Researcher: The target is the FDX-ACB domain of the chloroplastic phenylalanine--tRNA ligase beta subunit from Gracilaria tenuistipitata var. liui, and the binder is a nanobody.

Target sequence: SSYPSLTRDISLTVKNSCTISFIKARILSYENNLIESIEVFNYYKDKSINAFYNVGLRIVYRAHNRTLNYSDINRIDQEIDDLLNEYKL

Starting nanobody: DVQLVESGGGLVQAGGSLRLSCAASGFTFSLYLMAWGRQAPGKGREWVSGISAGGTLGAYASSVKGRFTISRDNAKNTLYLQMNNLKPEDTALYYCAKFESEFSFSFYWGQGTQVTVSS

Co-folded model of the target and the binder:
């Protein structure tokens, strides 16, 4: 697509029972048409703590037929935050 | 070398059902999340469904939720997609998928199996 992308970074503290790949799949299954990529930009796990890890995800949004603005994705971002609540610490 | 081979596609009337299979080899299947994607003519590939390594958590695109069921048999290294109440807009080449790693946004894809839903 020749239209500009928009990015959103989210930081999560995630239960160890939930893999990063599943979180990516959950997000893709919700918002398929506008997500160009989901990249891991940060990861941290304290070796002394087995319960959780920290991950930073960069979601790149792009439409094939128009320029997105932040109001277009704010609703999507909130819904992604809500759906991820059950996997967060 | 990762291999993913899909089967079970075909021509079906709207409202009908199909069950897709994906035979996996070249990796320890039970350790990895597996997914289905699809590509309709003239469109980009889209995610359909994913299932956790143990098979206990599934995720579905909103367009298929309630109609499609993802499952896996780790003893047979096989991924499934049960597709019910099929619609013409479900017409697509359906692909089995595996993430290359937890930290990348790259996938191994199969060759695909064609699903065609007539009205």
């Amino acid at each position: 697509s020749s239209y500009p992308s928009l990015t959103r970074d989210i930081s999560l503290t995630v239960k160890n029972s939930c893999t990063i790949s599943f979180i990516k799949a959950r997000i893709l299954s919700y918002e398929n048409n506008l997500i160009e990529s989901i990249e891991v930009f940060n990861y941290y796990k304290d070796k002394s703590i087995n319960a959780f890890y920290n991950v930073g995800l960069r979601i790149v949004y792009r439409a094939h037929n128009r320029t997105l603005n932040y109001s277009d994705i704010n609703r999507i971002d909130q819904e992604i935050d809500d759906l991820l609540n059950e996997y967060k610490l | 070398d990762v291999q993913l081979v899909e089967s079970g596609g075909g021509l079906v009337q709207a409202g009908g059902s199909l069950r897709l299979s994906c035979a996996a080899s070249g990796f320890t299947f039970s350790l990895y999340l597996m997914a289905w994607g699809r590509q309709a003519p003239g469109k980009g590939r889209e995610w359909v469904s994913g299932i956790s390594a143990g098979g206990t958590l599934g995720a579905y695109a909103s367009s298929v939720k309630g109609r499609f069921t993802i499952s896996r048999d780790n003893a047979k290294n096989t991924l499934y997609l049960q597709m019910n109440n099929l619609k013409p807009e479900d017409t697509a080449l359906y692909y089995c998928a595996k993430f290359e790693s937890e930290f990348s946004f790259s996938f191994y894809w199969g060759q695909g199996t064609q699903v065609t839903v007539s009205s």

How does it sit on the target?

Modeller: Structures and outcomes here are computed rather than measured, with binding changes read from how a structure prediction model scores each interface. Numbering is sequential along each chain, with no antibody scheme.

The nanobody covers a target helix, with Leu33 of CDR1, Leu57 and Ala59 of CDR2, and Phe99 of CDR3 resting against it. Further along CDR3, Glu102 and Ser104 make hydrogen bonds to that helix, while Phe103 and Phe105 reach the neighbouring strand residues. Framework residues Glu46 and Trp47 meet target Asn32.

Researcher: What does the first trial, Leu33→Phe + Leu57→Phe, do?

Modeller: It is predicted to diminish binding sharply. Leu33 lies against target Ser21, Phe22 and Ala25, and Leu57 shares that Phe22. The variant has no reliable pose. Two larger rings may crowd the helix, but neither swap can be blamed individually.

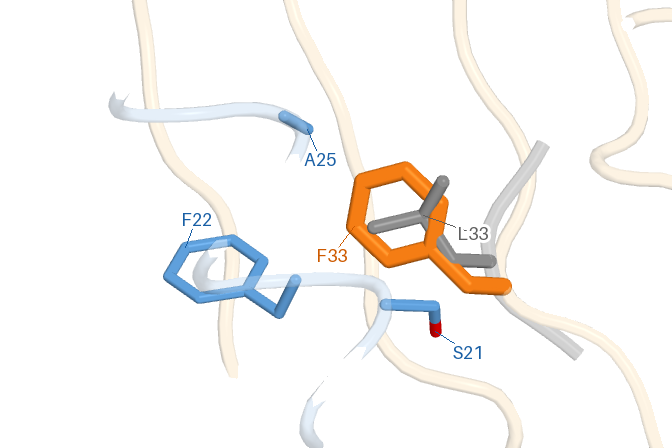
Leu33→Phe beside target Ser21, Phe22 and Ala25, with the old side chain gray, the new one orange and target residues blue. Only one of the repeated predictions is pictured each time, with dashes for its possible hydrogen bonds; the text goes by what most predictions agree on, which may be fewer bonds.

Researcher: And Ser104→Phe in CDR3?

Modeller: Predicted affinity is far lower. Ser104 hydrogen-bonds to target Lys24 through its backbone, which phenylalanine could also do in principle. Yet the variant cannot be placed with confidence, so perhaps the ring disturbs the loop's shape.

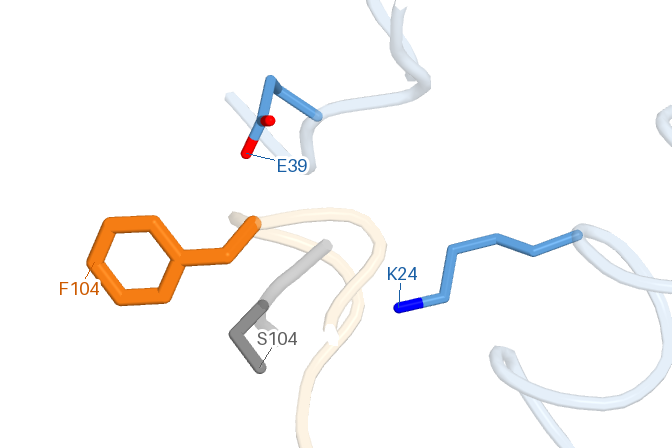
Ser104→Phe overlaid on the earlier pose, with target Lys24 and Glu39.

Researcher: How does Leu33→Ile + Phe99→Arg fare?

Modeller: It is expected to reduce affinity greatly. Both original residues pack against the helix, Phe99 at target Ser21 and Lys24, and no dependable arrangement emerges without them. Arginine would bring a positive charge near that lysine, though isoleucine's different branching could matter too.

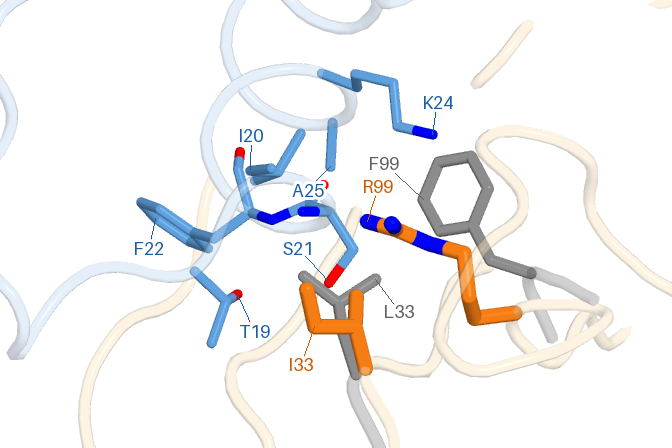
Leu33→Ile + Phe99→Arg on the earlier pose, with target Ser21, Phe22, Lys24 and Ala25.

Researcher: What about Ala59→Thr in CDR2?

Modeller: This is predicted to boost binding, and it becomes the baseline. Alanine touches target Phe22 and Arg26, whereas threonine packs against Ala25 and Arg26 and hydrogen-bonds to Ser29. The binder's Trp47 also gains contact with target Ala25 and Ser29, including a hydrogen bond to the serine. A slightly larger side chain with a hydroxyl seems to seat this region better.

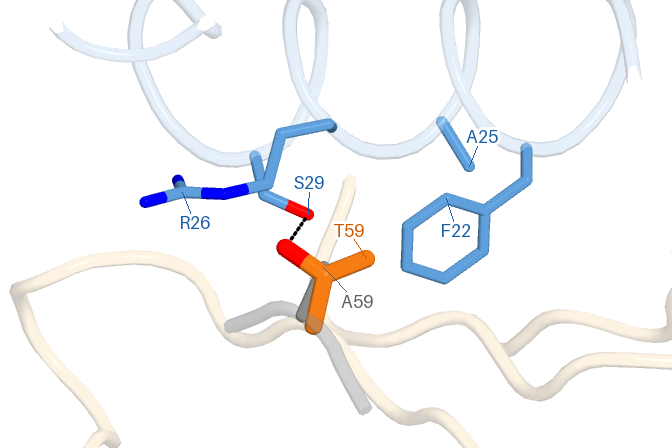
Ala59→Thr with target Phe22, Ala25, Arg26 and Ser29.

Researcher: On that baseline, what does Ser101→Asp do?

Modeller: The variant is far inferior by the score. Ser101, in CDR3, only grazes target Lys24, and the aspartate version has no trustworthy pose. So slight a contact does not explain the drop.

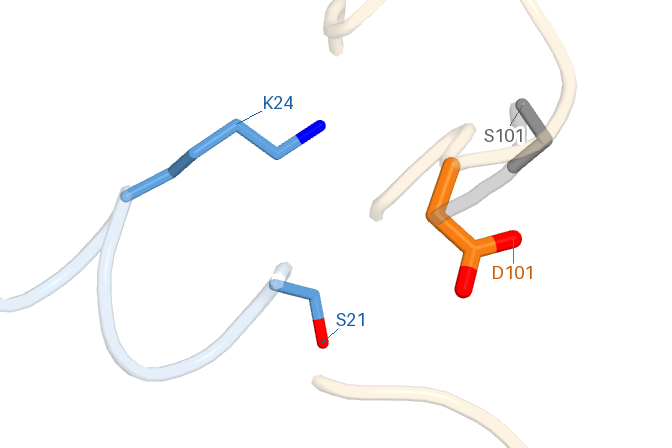
Ser101→Asp superimposed on the earlier pose, with target Ser21 and Lys24.

Researcher: And its neighbour, Glu102→Phe?

Modeller: That design is predicted to bind much more weakly. Glu102 hydrogen-bonds to the backbone of target Ile20 and Ser21 and to the Ser21 side chain, while its own backbone bonds to Lys24. A carboxylate suits the start of a helix, where backbone NH groups lack partners. Phenylalanine cannot take over that role, which may be why its placement is uncertain.

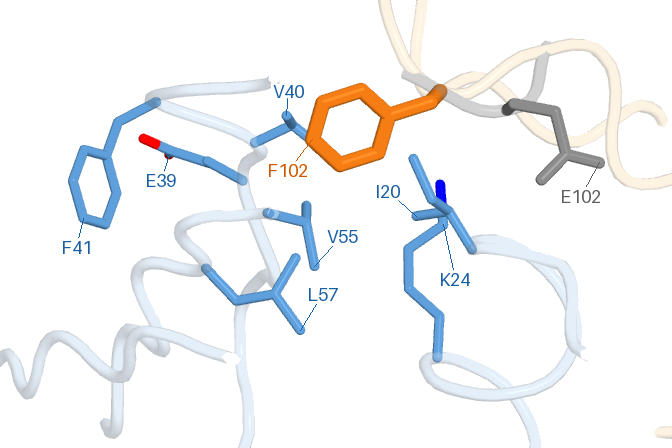
Glu102→Phe on the earlier pose, with target residues including Ile20, Lys24 and Val40.

Researcher: What comes of Thr56→Asp + Gly58→Thr in CDR2?

Modeller: Predicted affinity is higher, and both swaps join Thr59 in the baseline. Position 56 makes no lasting target contact before or after, and position 58 just brushes target Phe22 either way. The contacts leave the gain unexplained. Replacing glycine might steady the loop, but neither swap is isolated here.

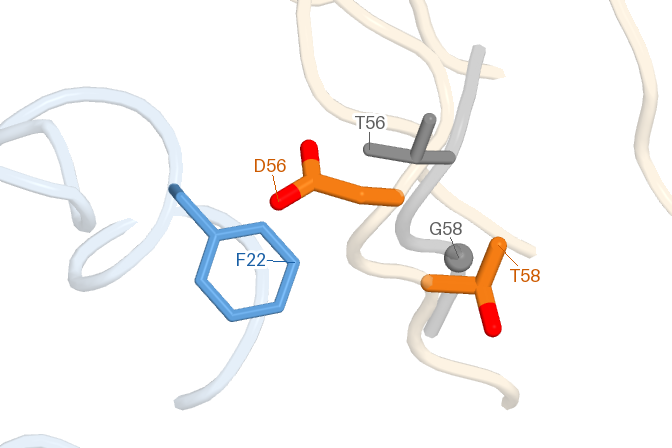
Thr56→Asp + Gly58→Thr with target Phe22.

Researcher: How about Glu102→Met?

Modeller: It is expected to reduce affinity substantially, and the pose is unresolved. Methionine has roughly glutamate's reach and could plausibly pack against target Ile20 and Ser21, but it lacks the oxygens that accept their hydrogen bonds. Length alone appears insufficient.

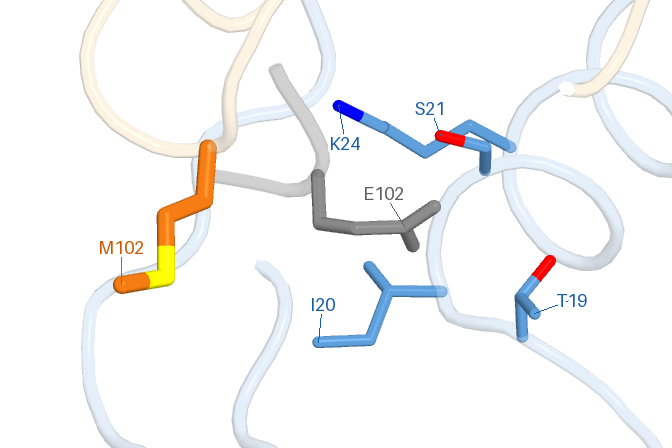
Glu102→Met overlaid on the earlier pose, with target Thr19, Ile20, Ser21 and Lys24.

Researcher: What happens with Phe105→Trp + Phe107→Ser in CDR3?

Modeller: Together they are predicted to diminish binding severely. Phe105 sits against target Leu28, Ser37 and Ile38, where helix meets strand, and Phe107 skims Leu28. No convincing complex is predicted afterwards. Tryptophan may be too bulky, or the loop may need Phe107 for support.

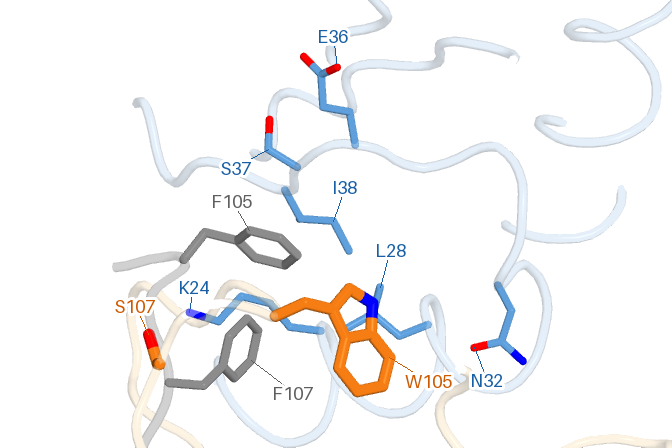
Phe105→Trp + Phe107→Ser on the earlier pose, with target residues including Leu28, Ser37 and Ile38.

Researcher: And Glu102→Ser?

Modeller: By the score it is far inferior to the baseline. Serine can form hydrogen bonds, but it is uncharged and probably too short to reach target Ile20 and Ser21 as glutamate does. There is no reliable pose from which to read its contacts.

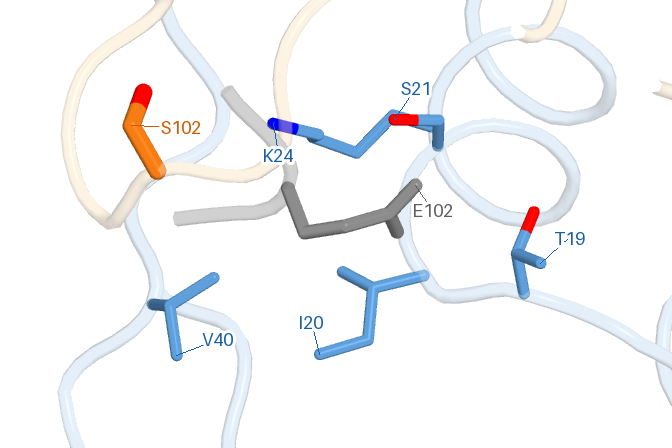
Glu102→Ser superimposed on the earlier pose, with target residues including Ile20, Ser21 and Lys24.

Researcher: What does Phe105→Ser give?

Modeller: Predicted affinity is lower. The ring's packing against target Leu28, Ser37 and Ile38 disappears, and serine touches Glu39 instead. A small polar group presumably leaves that largely hydrophobic patch poorly covered.

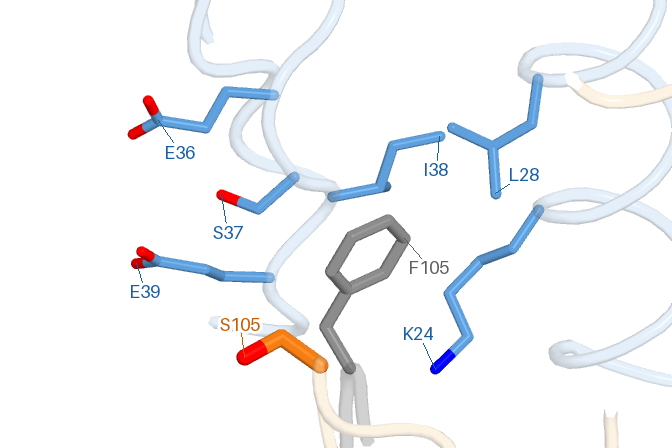
Phe105→Ser with target Leu28, Ser37, Ile38 and Glu39.

Researcher: How does Phe99→Tyr compare?

Modeller: It is predicted to bind far more weakly. Tyrosine keeps the packing against target Ser21 and Lys24 and adds a hydrogen bond to the backbone of Ala25, so the contacts do not account for the loss. Burying the hydroxyl may cost more than the new bond returns.

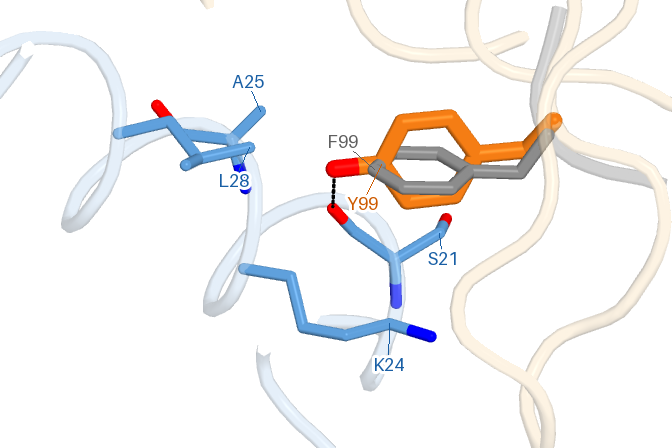
Phe99→Tyr with target Ser21, Lys24, Ala25 and Leu28.

Researcher: And Phe99→Arg + Phe103→Tyr?

Modeller: This pair is expected to reduce affinity greatly, and the nanobody adopts a different pose. Arg99 forms salt bridges with target Glu31 and Glu79 and lies against Leu34 and Ile76. Position 103 gives up target Ile20, Val40 and Tyr43 for a glancing contact with Asn65. The new charge pairs apparently cannot make up for leaving the original arrangement.

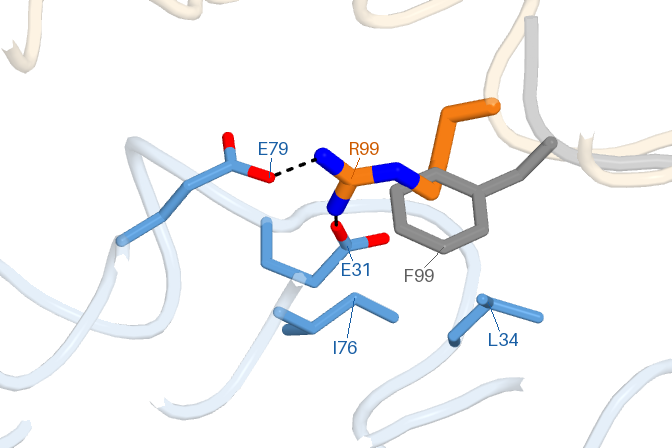
Phe99→Arg with the old binder laid onto the new pose, beside target Glu31, Leu34, Ile76 and Glu79.

Researcher: What about Phe99→His?

Modeller: Predicted affinity is much lower. Histidine still packs against target Ser21 and Lys24, and now hydrogen-bonds to both. As with tyrosine, extra bonds accompany a poorer result, which suggests that this position prefers a nonpolar ring.

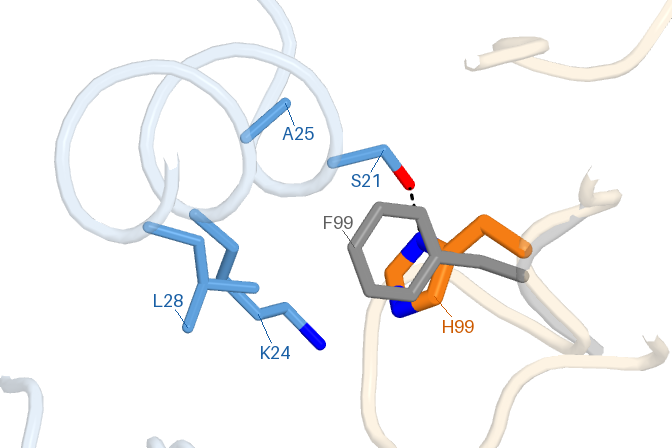
Phe99→His with target Ser21, Lys24, Ala25 and Leu28.

Researcher: Back in CDR2, what does Thr58→Lys do?

Modeller: Predicted affinity is essentially unchanged, so the baseline keeps threonine. Either residue makes only marginal contact with target Phe22, consistent with a position at the rim that has room for a long, charged side chain.

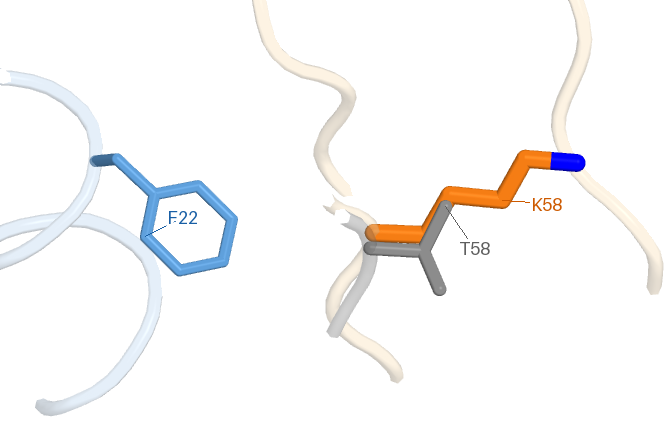
Thr58→Lys with target Phe22.

Researcher: And Thr59→Gln?

Modeller: It is predicted to diminish binding markedly. In the baseline, Thr59 nestles among target Phe22, Ala25, Arg26 and Ser29, while the glutamine variant finds no settled position. Since alanine and threonine both fit, glutamine is probably too long.

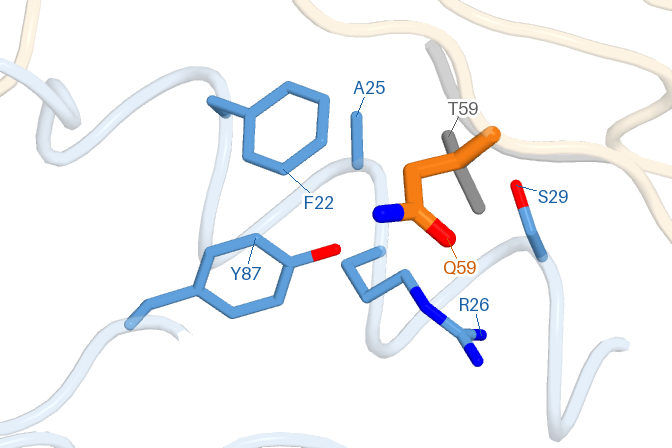
Thr59→Gln on the earlier pose, with target Phe22, Ala25, Arg26 and Ser29.

Researcher: What does Ser101→Asp do on the current baseline?

Modeller: Here it is expected to enhance affinity, and it is carried forward. Serine only brushes target Ser21 and Lys24, whereas Asp101 hydrogen-bonds through its backbone to Lys24. The binder's Phe99 also trades contact with target Lys24 for Ala25. A negative charge near the lysine may help, although no salt bridge appears.

The same swap is far inferior by the score on the baseline without Asp56 and Thr58. Its predicted effect thus depends on the background, for reasons the contacts do not reveal.

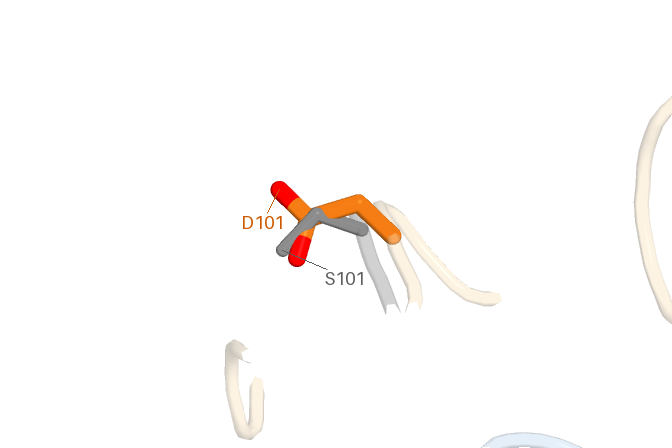
Ser101→Asp, with no target residue close enough to be drawn.

Researcher: How does Glu102→Leu fare?

Modeller: The variant is predicted to bind much more weakly, and it lacks a dependable pose. Leucine's side chain cannot reproduce glutamate's hydrogen bonds to target Ile20 and Ser21. Taken with phenylalanine, methionine and serine, this points to a need for the carboxylate at the start of the helix.

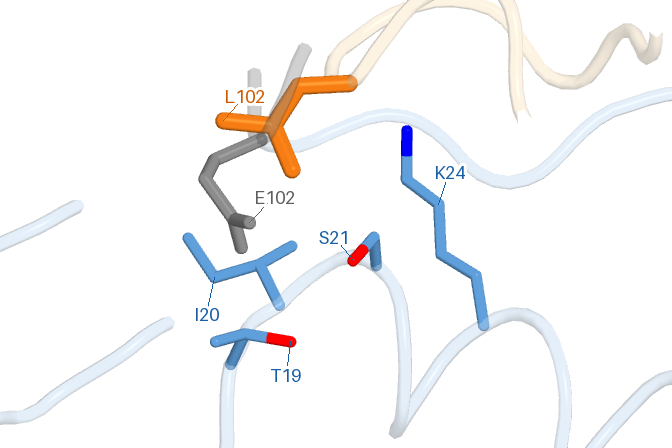
Glu102→Leu with target Thr19, Ile20, Ser21 and Lys24.

Researcher: Which design ranks highest overall?

Modeller: The one carrying Thr56→Asp + Gly58→Thr + Ala59→Thr + Ser101→Asp. It is predicted to bind far more tightly than the start, and its interface is modelled with confidence.

Final sequence: DVQLVESGGGLVQAGGSLRLSCAASGFTFSLYLMAWGRQAPGKGREWVSGISAGGDLTTYASSVKGRFTISRDNAKNTLYLQMNNLKPEDTALYYCAKFEDEFSFSFYWGQGTQVTVSS

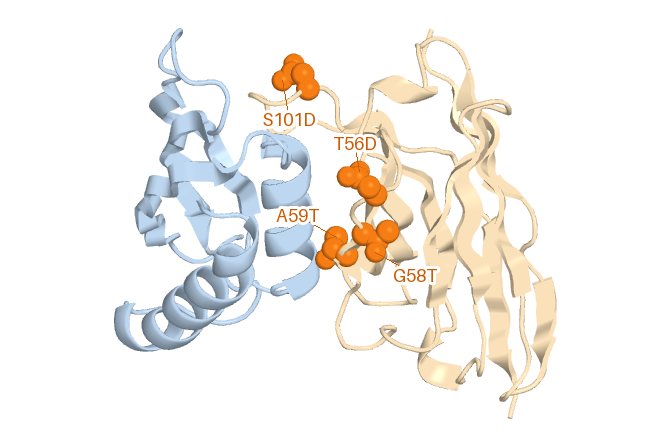
The whole final complex, with the target pale blue, the binder pale orange and side chains that differ from the start as orange spheres.

Researcher: So what does this target want from a binder?

Modeller: The predictions favor close packing along its helix, with a polar anchor where that helix begins. The anchor is the binder's Glu102, bonded to target Ile20 and Ser21, and none of the replacements tried comes close. Around it, the backbones of binder residues 101, 102 and 104 hold target Lys24. Serine is preferred over a bulky ring at 104, and aspartate is favored at 101 only in the background with Asp56 and Thr58.

For packing, they favor compact threonine at binder position 59, nonpolar phenylalanine at 99, and Phe105 over target Leu28 and Ile38. The binder's Leu33, Leu57 and Phe103 supply further hydrophobic contact, though each is changed only alongside another residue, so their individual needs are less certain. Position 58 accepts threonine or lysine.

The predictions argue against a long side chain at 59, a polar ring at 99, a small polar residue at 105, and losing the carboxylate at 102. An added hydrogen bond or salt bridge is not enough to favor a swap, since several variants gain one and still have far lower predicted affinity.